Interviewer: The target is a GAF domain-containing protein from Chloroflexota.

Target sequence: MTVVLERLQPSQLQTAQVDIRVRVTSQVNITPFVARQKVNVLMLDKVGNLLHGGEPEMVLSDRLYWRVPVLLSTPSRGLLGQVGAILVNARTGETVADDTTLQDIADHAQRLFASSAL

Starting minibinder sequence: QKKYNFPEYPRFAYDPGRAKAQPFFRIRINSVDELLDVLEEIIEKFKFSDDVEIEVSLRRASSKVVKEAKKILKELKKKNPKIKFKLSSEEELQ

Modelled complex:
Amino acid sequence: MTVVLERLQPSQLQTAQVDIRVRVTSQVNITPFVARQKVNVLMLDKVGNLLHGGEPEMVLSDRLYWRVPVLLSTPSRGLLGQVGAILVNARTGETVADDTTLQDIADHAQRLFASSAL
Amino acid sequence: QKKYNFPEYPRFAYDPGRAKAQPFFRIRINSVDELLDVLEEIIEKFKFSDDVEIEVSLRRASSKVVKEAKKILKELKKKNPKIKFKLSSEEELQ
């Protein structure tokens, strides 16, 4: 005897609820102060002397990083704004920046500086 | 090839008195059919990380679904011996 199953309504075809938890464990060898200083040095060396690191925050991307905002300031006008951010490997201290990232920061800083009306 | 959006910058507490941080995040999917694809994307995203643990939790799963999930994790563990895989399940009896 052949039994033909009728198509069930979609609301009656419950699949499993699947929850995936991903935990990433990493050493934190780089302090916020060191991360900030690495970005200060990188900006001075590759981009310009009016750029400096702001308050870092710890983030998880493909691994654990300090995300250091890059800020534009002038002596006469103070802080003008953020022009980008640099990731610093929280374990190794390696800065993550290629030429495109650095150029984007430089371009943003030029636009922000020009648009500040003084 | 299907891609899932992972949190790019998840916030978590930093404790300056600790030498390690253990951030985590969760992904929910509604079918075991997507499990392999999601896990392969997770593995690729974190392939350079030091220590990755992946826990798969099944709720309302038939024994067939549980067996499929176990098979997937077994194969992924063979390919990725440094990753810790865990499976937990709450079988639905109907």

All structures and outcomes here are computed rather than measured, with each effect drawn from comparing predicted interfaces.

The first mutant is P23L/F46Y. Binder P23 contacts target L60 and L64, and binder F46 meets target V22, V24, L60 and D62. What happens?

Designer: The calculation favors it, so it becomes the template, the design on which further changes are made. Binder L23 keeps a backbone hydrogen bond to target V24 but loses both leucine contacts, while Y46 retains target V24 and L60. Replacing proline may help the binder's strand pair with the target's, though neither change is isolated.

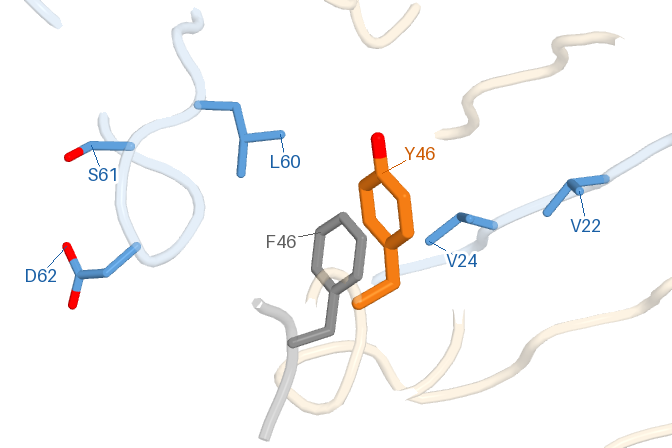
Binder F46Y, with the old side chain gray and the new one orange, beside target V22, V24, L60 and D62 in blue. The close-ups each come from a single predicted structure, whose polar contacts are dashed; the text counts only contacts that most of the models share.

Interviewer: What about A19G/F24E/S49F? Binder A19 bonds to the backbone of target V28, F24 rests against target R23, and loop residue S49 only grazes target V24, T25 and S26.

Designer: This mutant is favored and becomes the template. G19 keeps the backbone bond, E24 forms a salt bridge with target R23, and F49 spreads across target V24, S26, L60, D62 and R63. Both charge pairing and burial of the new ring are plausible contributors.

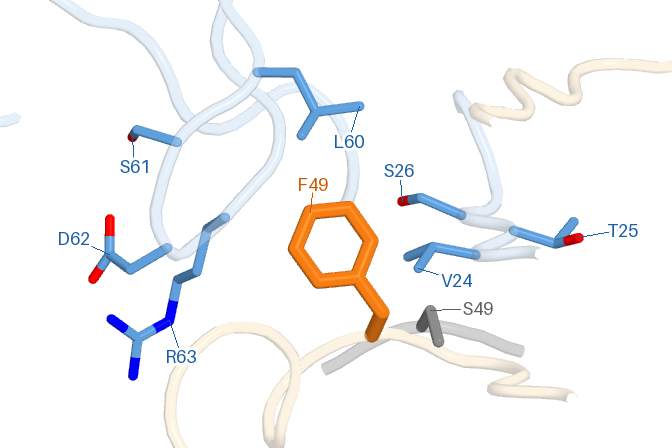
Binder S49F with target V24, S26, L60, D62 and R63.

Interviewer: In that template, binder L23 touches target L60 and bonds to the backbone of target V24. How does L23V fare?

Designer: Valine is favored and is carried forward. It keeps both contacts, while binder F25, F49 and V52 gain contacts with target L60, L64 and V24, respectively. A compact, beta-branched side chain suits a strand and probably lets its neighbors settle closer.

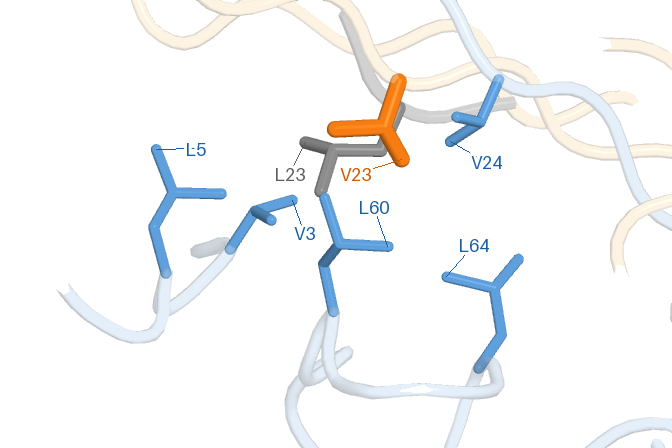
Binder L23V near target V24, L60 and L64.

Interviewer: And R26N/L35R/V52F? Binder R26 skims target D19, I20 and R21, helix residue L35 lies against target I20, and V52 meets target V24.

Designer: The calculation disfavors it. N26 hydrogen-bonds to target D19 and F52 still meets target V24, but R35 shifts to target V18, and binder V38 also loses target I20. Putting a charge in this hydrophobic patch may be the cost, although the other changes could share the blame.

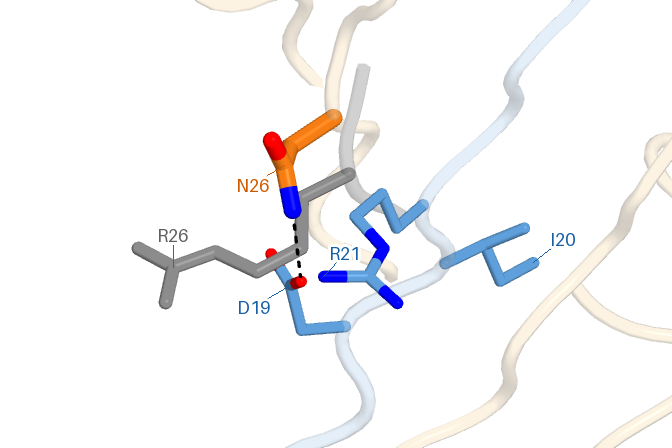
Binder R26N beside target D19, I20 and R21.

Interviewer: Binder F25 pairs with the backbone of target V22, and its ring touches that residue and target L60. What does F25M do?

Designer: It makes little difference, so F25 stays. Methionine preserves those contacts and also reaches target V24, suggesting that a flexible hydrophobic chain can stand in for the ring.

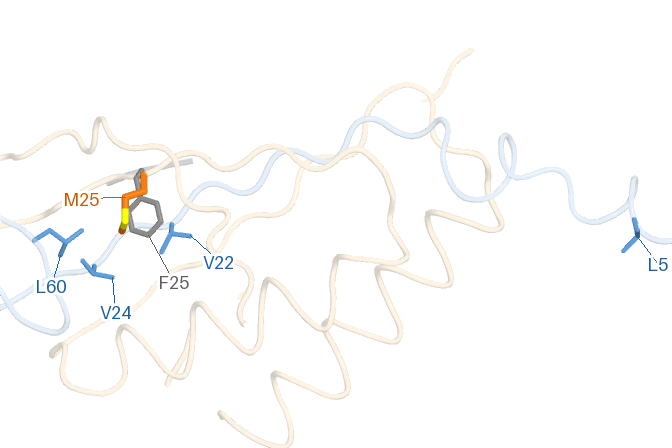
Binder F25M with target V22, V24 and L60.

Interviewer: Binder D51 makes a backbone hydrogen bond to target T25. What about D51M?

Designer: The result is essentially level, and the template stands. M51 makes the same bond. Since the contact runs through the main chain, the side chain probably matters little.

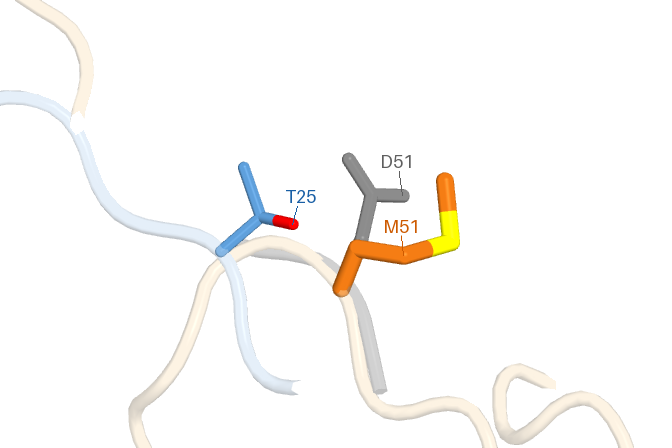
Binder D51M next to target T25.

Interviewer: Consider V23Y/E24F. Binder V23 sits against target L60, and E24 forms salt bridges with target R21 and R23.

Designer: That pair is strongly disfavored. Y23 keeps its backbone bond but loses target L60, as do binder F25 and Y46. F24 touches target R23 with no charge to offer. Tyrosine may be too bulky for the hydrophobic cluster, and the lost salt bridges probably add to the cost.

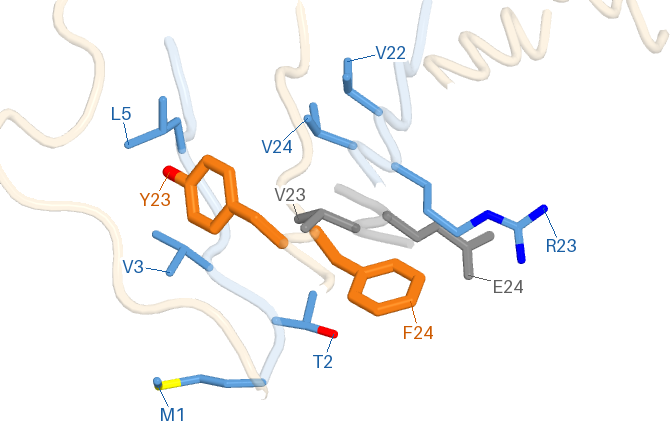
Binder V23Y/E24F with target V22, R23 and V24.

Interviewer: Binder strand residue L58 leans on target V18. How does L58F compare?

Designer: The calculation has no real preference, so leucine remains. F58 meets the same target valine, and its larger ring finds no additional partner.

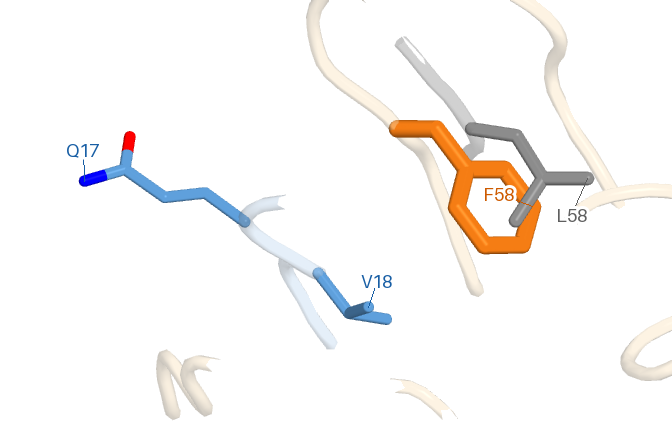
Binder L58F beside target Q17 and V18.

Interviewer: What of I29M/F49Y? Binder I29 contacts target V18, while F49 covers target V24, S26, L60, D62, R63 and L64.

Designer: It is disfavored. Yet M29 adds target I20, and Y49, though losing target D62, hydrogen-bonds to the backbone of target S61, R63 and L64. The contacts don't readily explain the result. Stripping water from a hydroxyl or losing a beta-branched strand residue could each carry a cost.

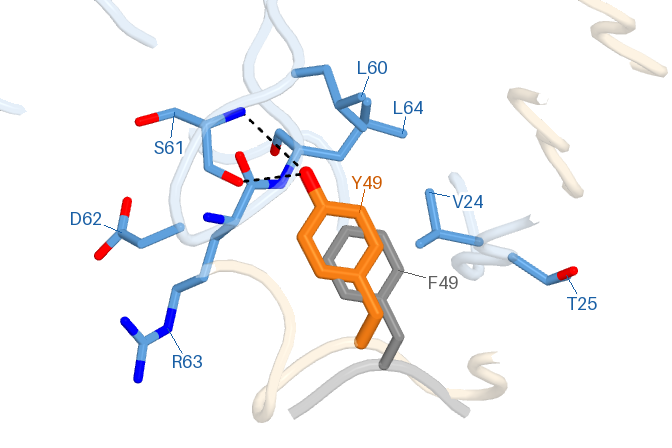
Binder F49Y with target V24, L60, S61, R63 and L64.

Interviewer: Next is R28E/L39I/F49L. Binder R28 forms a salt bridge with target D19, helix residue L39 touches target I20, and F49 covers its broad patch.

Designer: The calculation disfavors this by a wide margin. E28 puts a negative charge beside target D19, I39 has no stable target contact, and L49 retains only target V24 and L60. Repulsion and thinner packing probably combine, in unknown proportions.

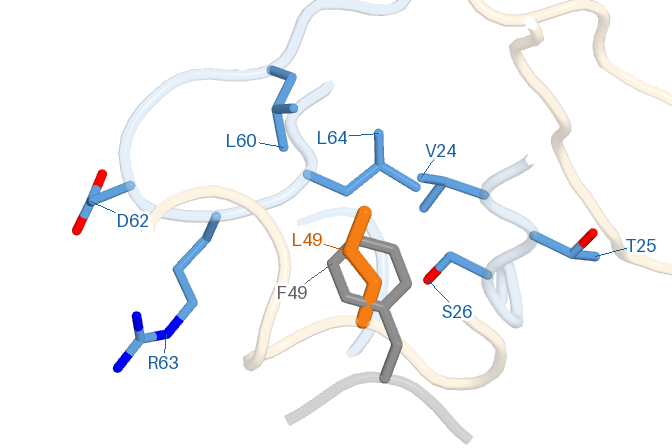
Binder F49L with target V24, S26, L60, D62, R63 and L64.

Interviewer: Binder R26 has only glancing contact with target D19, I20 and R21. What happens with R26L alone?

Designer: It comes out about even, and R26 is retained. Leucine rests against target R21, apparently without benefit, so this position seems not to need its charge.

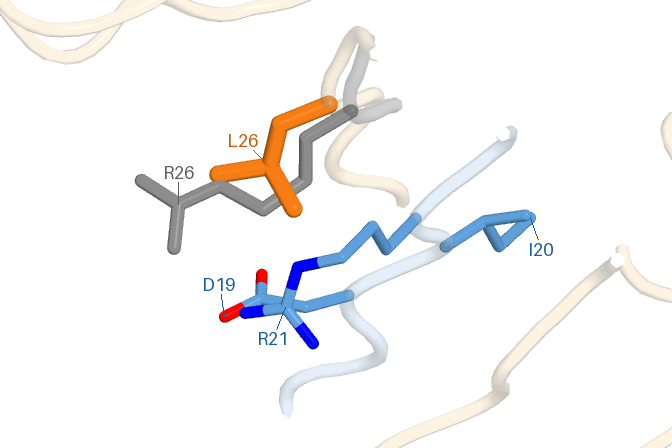
Binder R26L near target D19, I20 and R21.

Interviewer: And R60L, in a binder loop where the arginine just brushes target T15 and A16?

Designer: There is no appreciable shift, and the template is kept. Binder L60 merely grazes target A16, so the site is probably too peripheral to matter much.

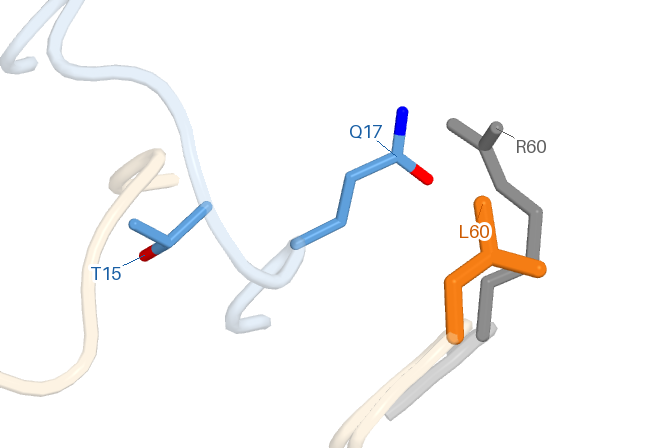
Binder R60L near target T15 and Q17.

Interviewer: How about R26K/F49L? Binder R26 is on the fringe of target R21, while F49 spans target V24, S26 and the turn from L60 to L64.

Designer: This mutant is disfavored. K26 contacts target R21, but L49 holds only target V24 and R63. Since position 26 tolerates leucine and both mutants containing F49L fall behind, losing the ring is the likelier cause.

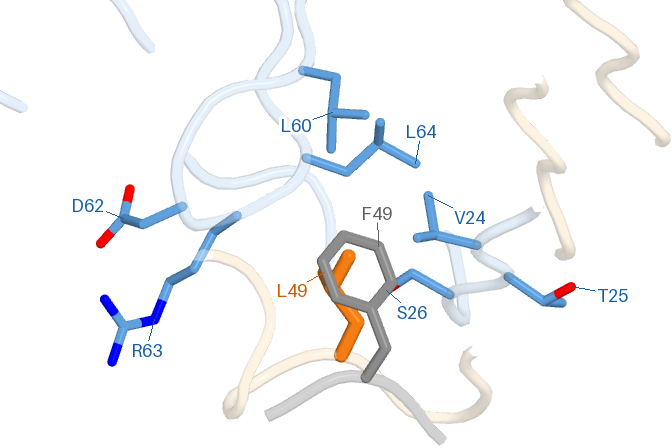
Binder F49L amid target V24, S26, L60, R63 and L64.

Interviewer: What about F12L/S57G? Binder F12 has no consistent target contact in the current template, and S57 pairs with the backbone of target D19.

Designer: The calculation favors the pair, and both changes enter the template. L12 reaches target M58 and G57 keeps the backbone bond, though binder Y14 loses target P32. Leucine may fit better against the methionine, but glycine could contribute too.

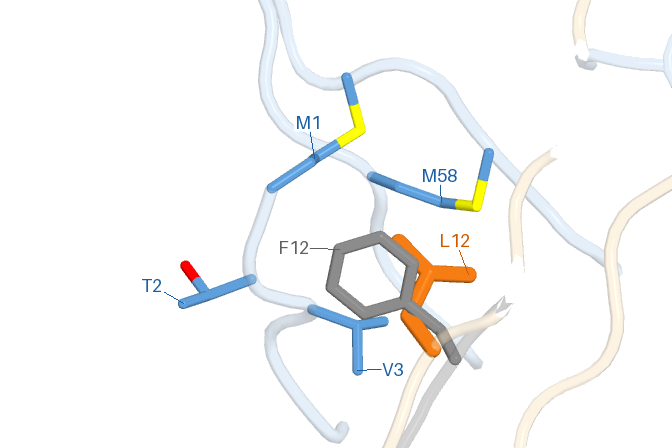
Binder F12L with target M1, T2, V3 and M58.

Interviewer: Take K2W/E24D. Binder K2 makes no lasting target contact, and E24 has a salt bridge to target R23.

Designer: The outcome is neutral, so neither is adopted. W2 finds no stable partner, while D24 maintains the salt bridge. A shorter acid appears sufficient.

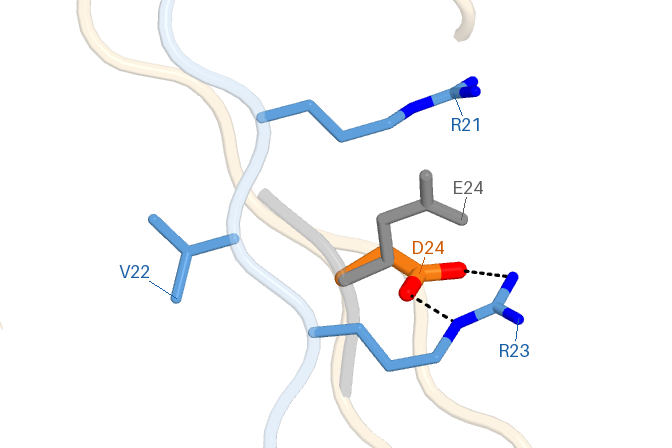
Binder E24D beside target R21, V22 and R23.

Interviewer: And E24L, at that same binder glutamate paired with target R23?

Designer: Leucine is disfavored. It still lies against target R23 but cannot form the salt bridge. As a single change, this is the clearest sign that negative charge is useful here.

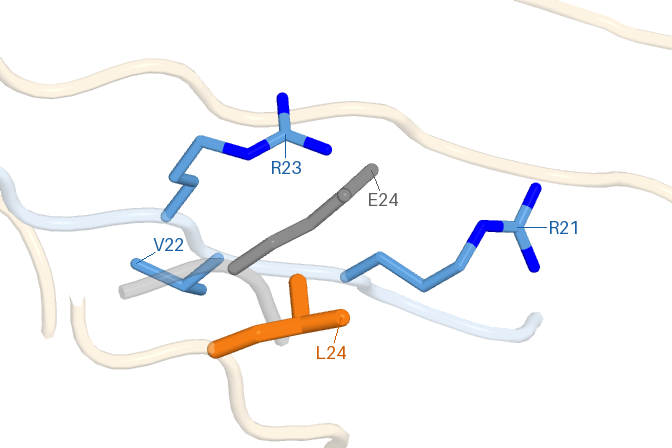
Binder E24L beside target R21, V22 and R23.

Interviewer: What does V38I/I54T do? Binder V38 meets target I20 from the helix, and strand residue I54 lightly touches target I20 and R21.

Designer: The calculation disfavors it. I38 still meets target I20, and T54 only skims target R21. Such small contact differences explain little, though a polar threonine might weaken the hydrophobic packing nearby.

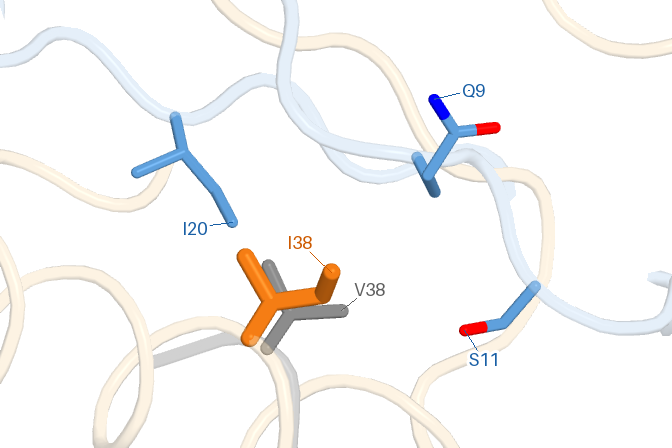
Binder V38I with target Q9, S11 and I20.

Interviewer: And K3H/I27L? Binder K3 has no regular target partner, and I27 bonds to the backbone of target I20.

Designer: It is roughly a tie, leaving the template as it is. H3 brushes target R7, and L27 preserves the backbone bond, which either hydrophobic residue seems able to support.

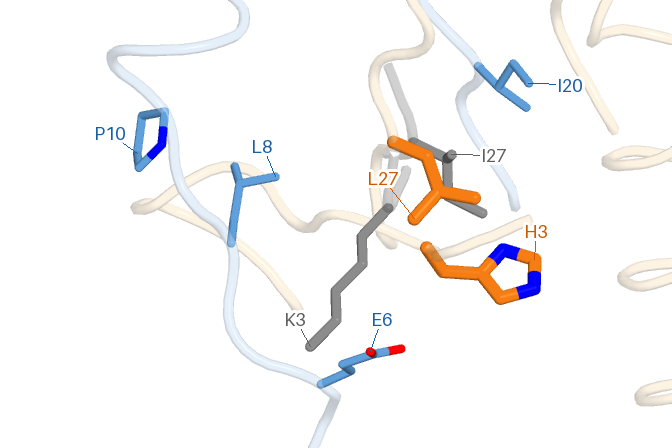
Binder K3H/I27L with target E6, L8, P10 and I20.

Interviewer: Which design comes out best overall?

Designer: The template carrying F12L/A19G/P23V/F24E/F46Y/S49F/S57G. The calculation strongly favors it over the start, and its interface is predicted with confidence.

Final sequence: QKKYNFPEYPRLAYDPGRGKAQVEFRIRINSVDELLDVLEEIIEKYKFFDDVEIEVGLRRASSKVVKEAKKILKELKKKNPKIKFKLSSEEELQ

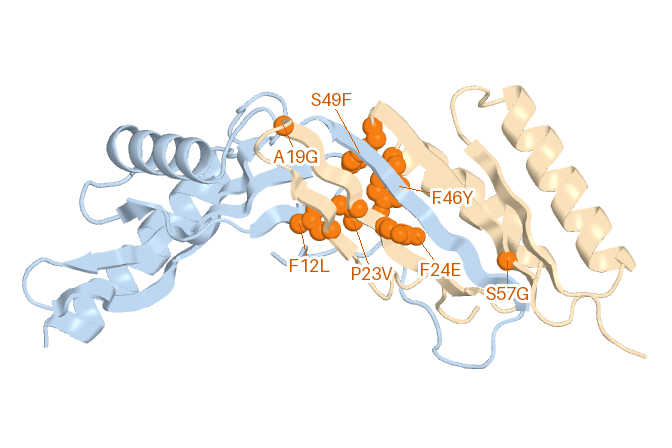
The final complex, with the target pale blue, the binder pale orange and side chains that differ from the start as orange spheres.

Interviewer: So what does this target want from a binder?

Designer: The predictions favor backbone pairing along both sides of the target strand from Q17 to Q27, supplied by binder residues 19 to 30 and 50 to 59. Around that framework, they favor a hydrophobic cluster on target V24 and L60: compact valine at binder position 23, phenylalanine or methionine at 25, an aromatic ring at 46 and phenylalanine at 49.

The favored design also covers target I20 with binder L35, V38 and L39, and target M58 with binder L12 and Y14. Its charges complement the target's, with an acid at binder position 24 facing target R23 and binder R28 facing target D19.

The predictions argue most directly against losing that acid. From mutants with several changes, they also caution against tyrosine at binder position 23, arginine at 35, an acid at 28, and leucine or tyrosine at 49. Extra contacts alone do not assure better predicted binding.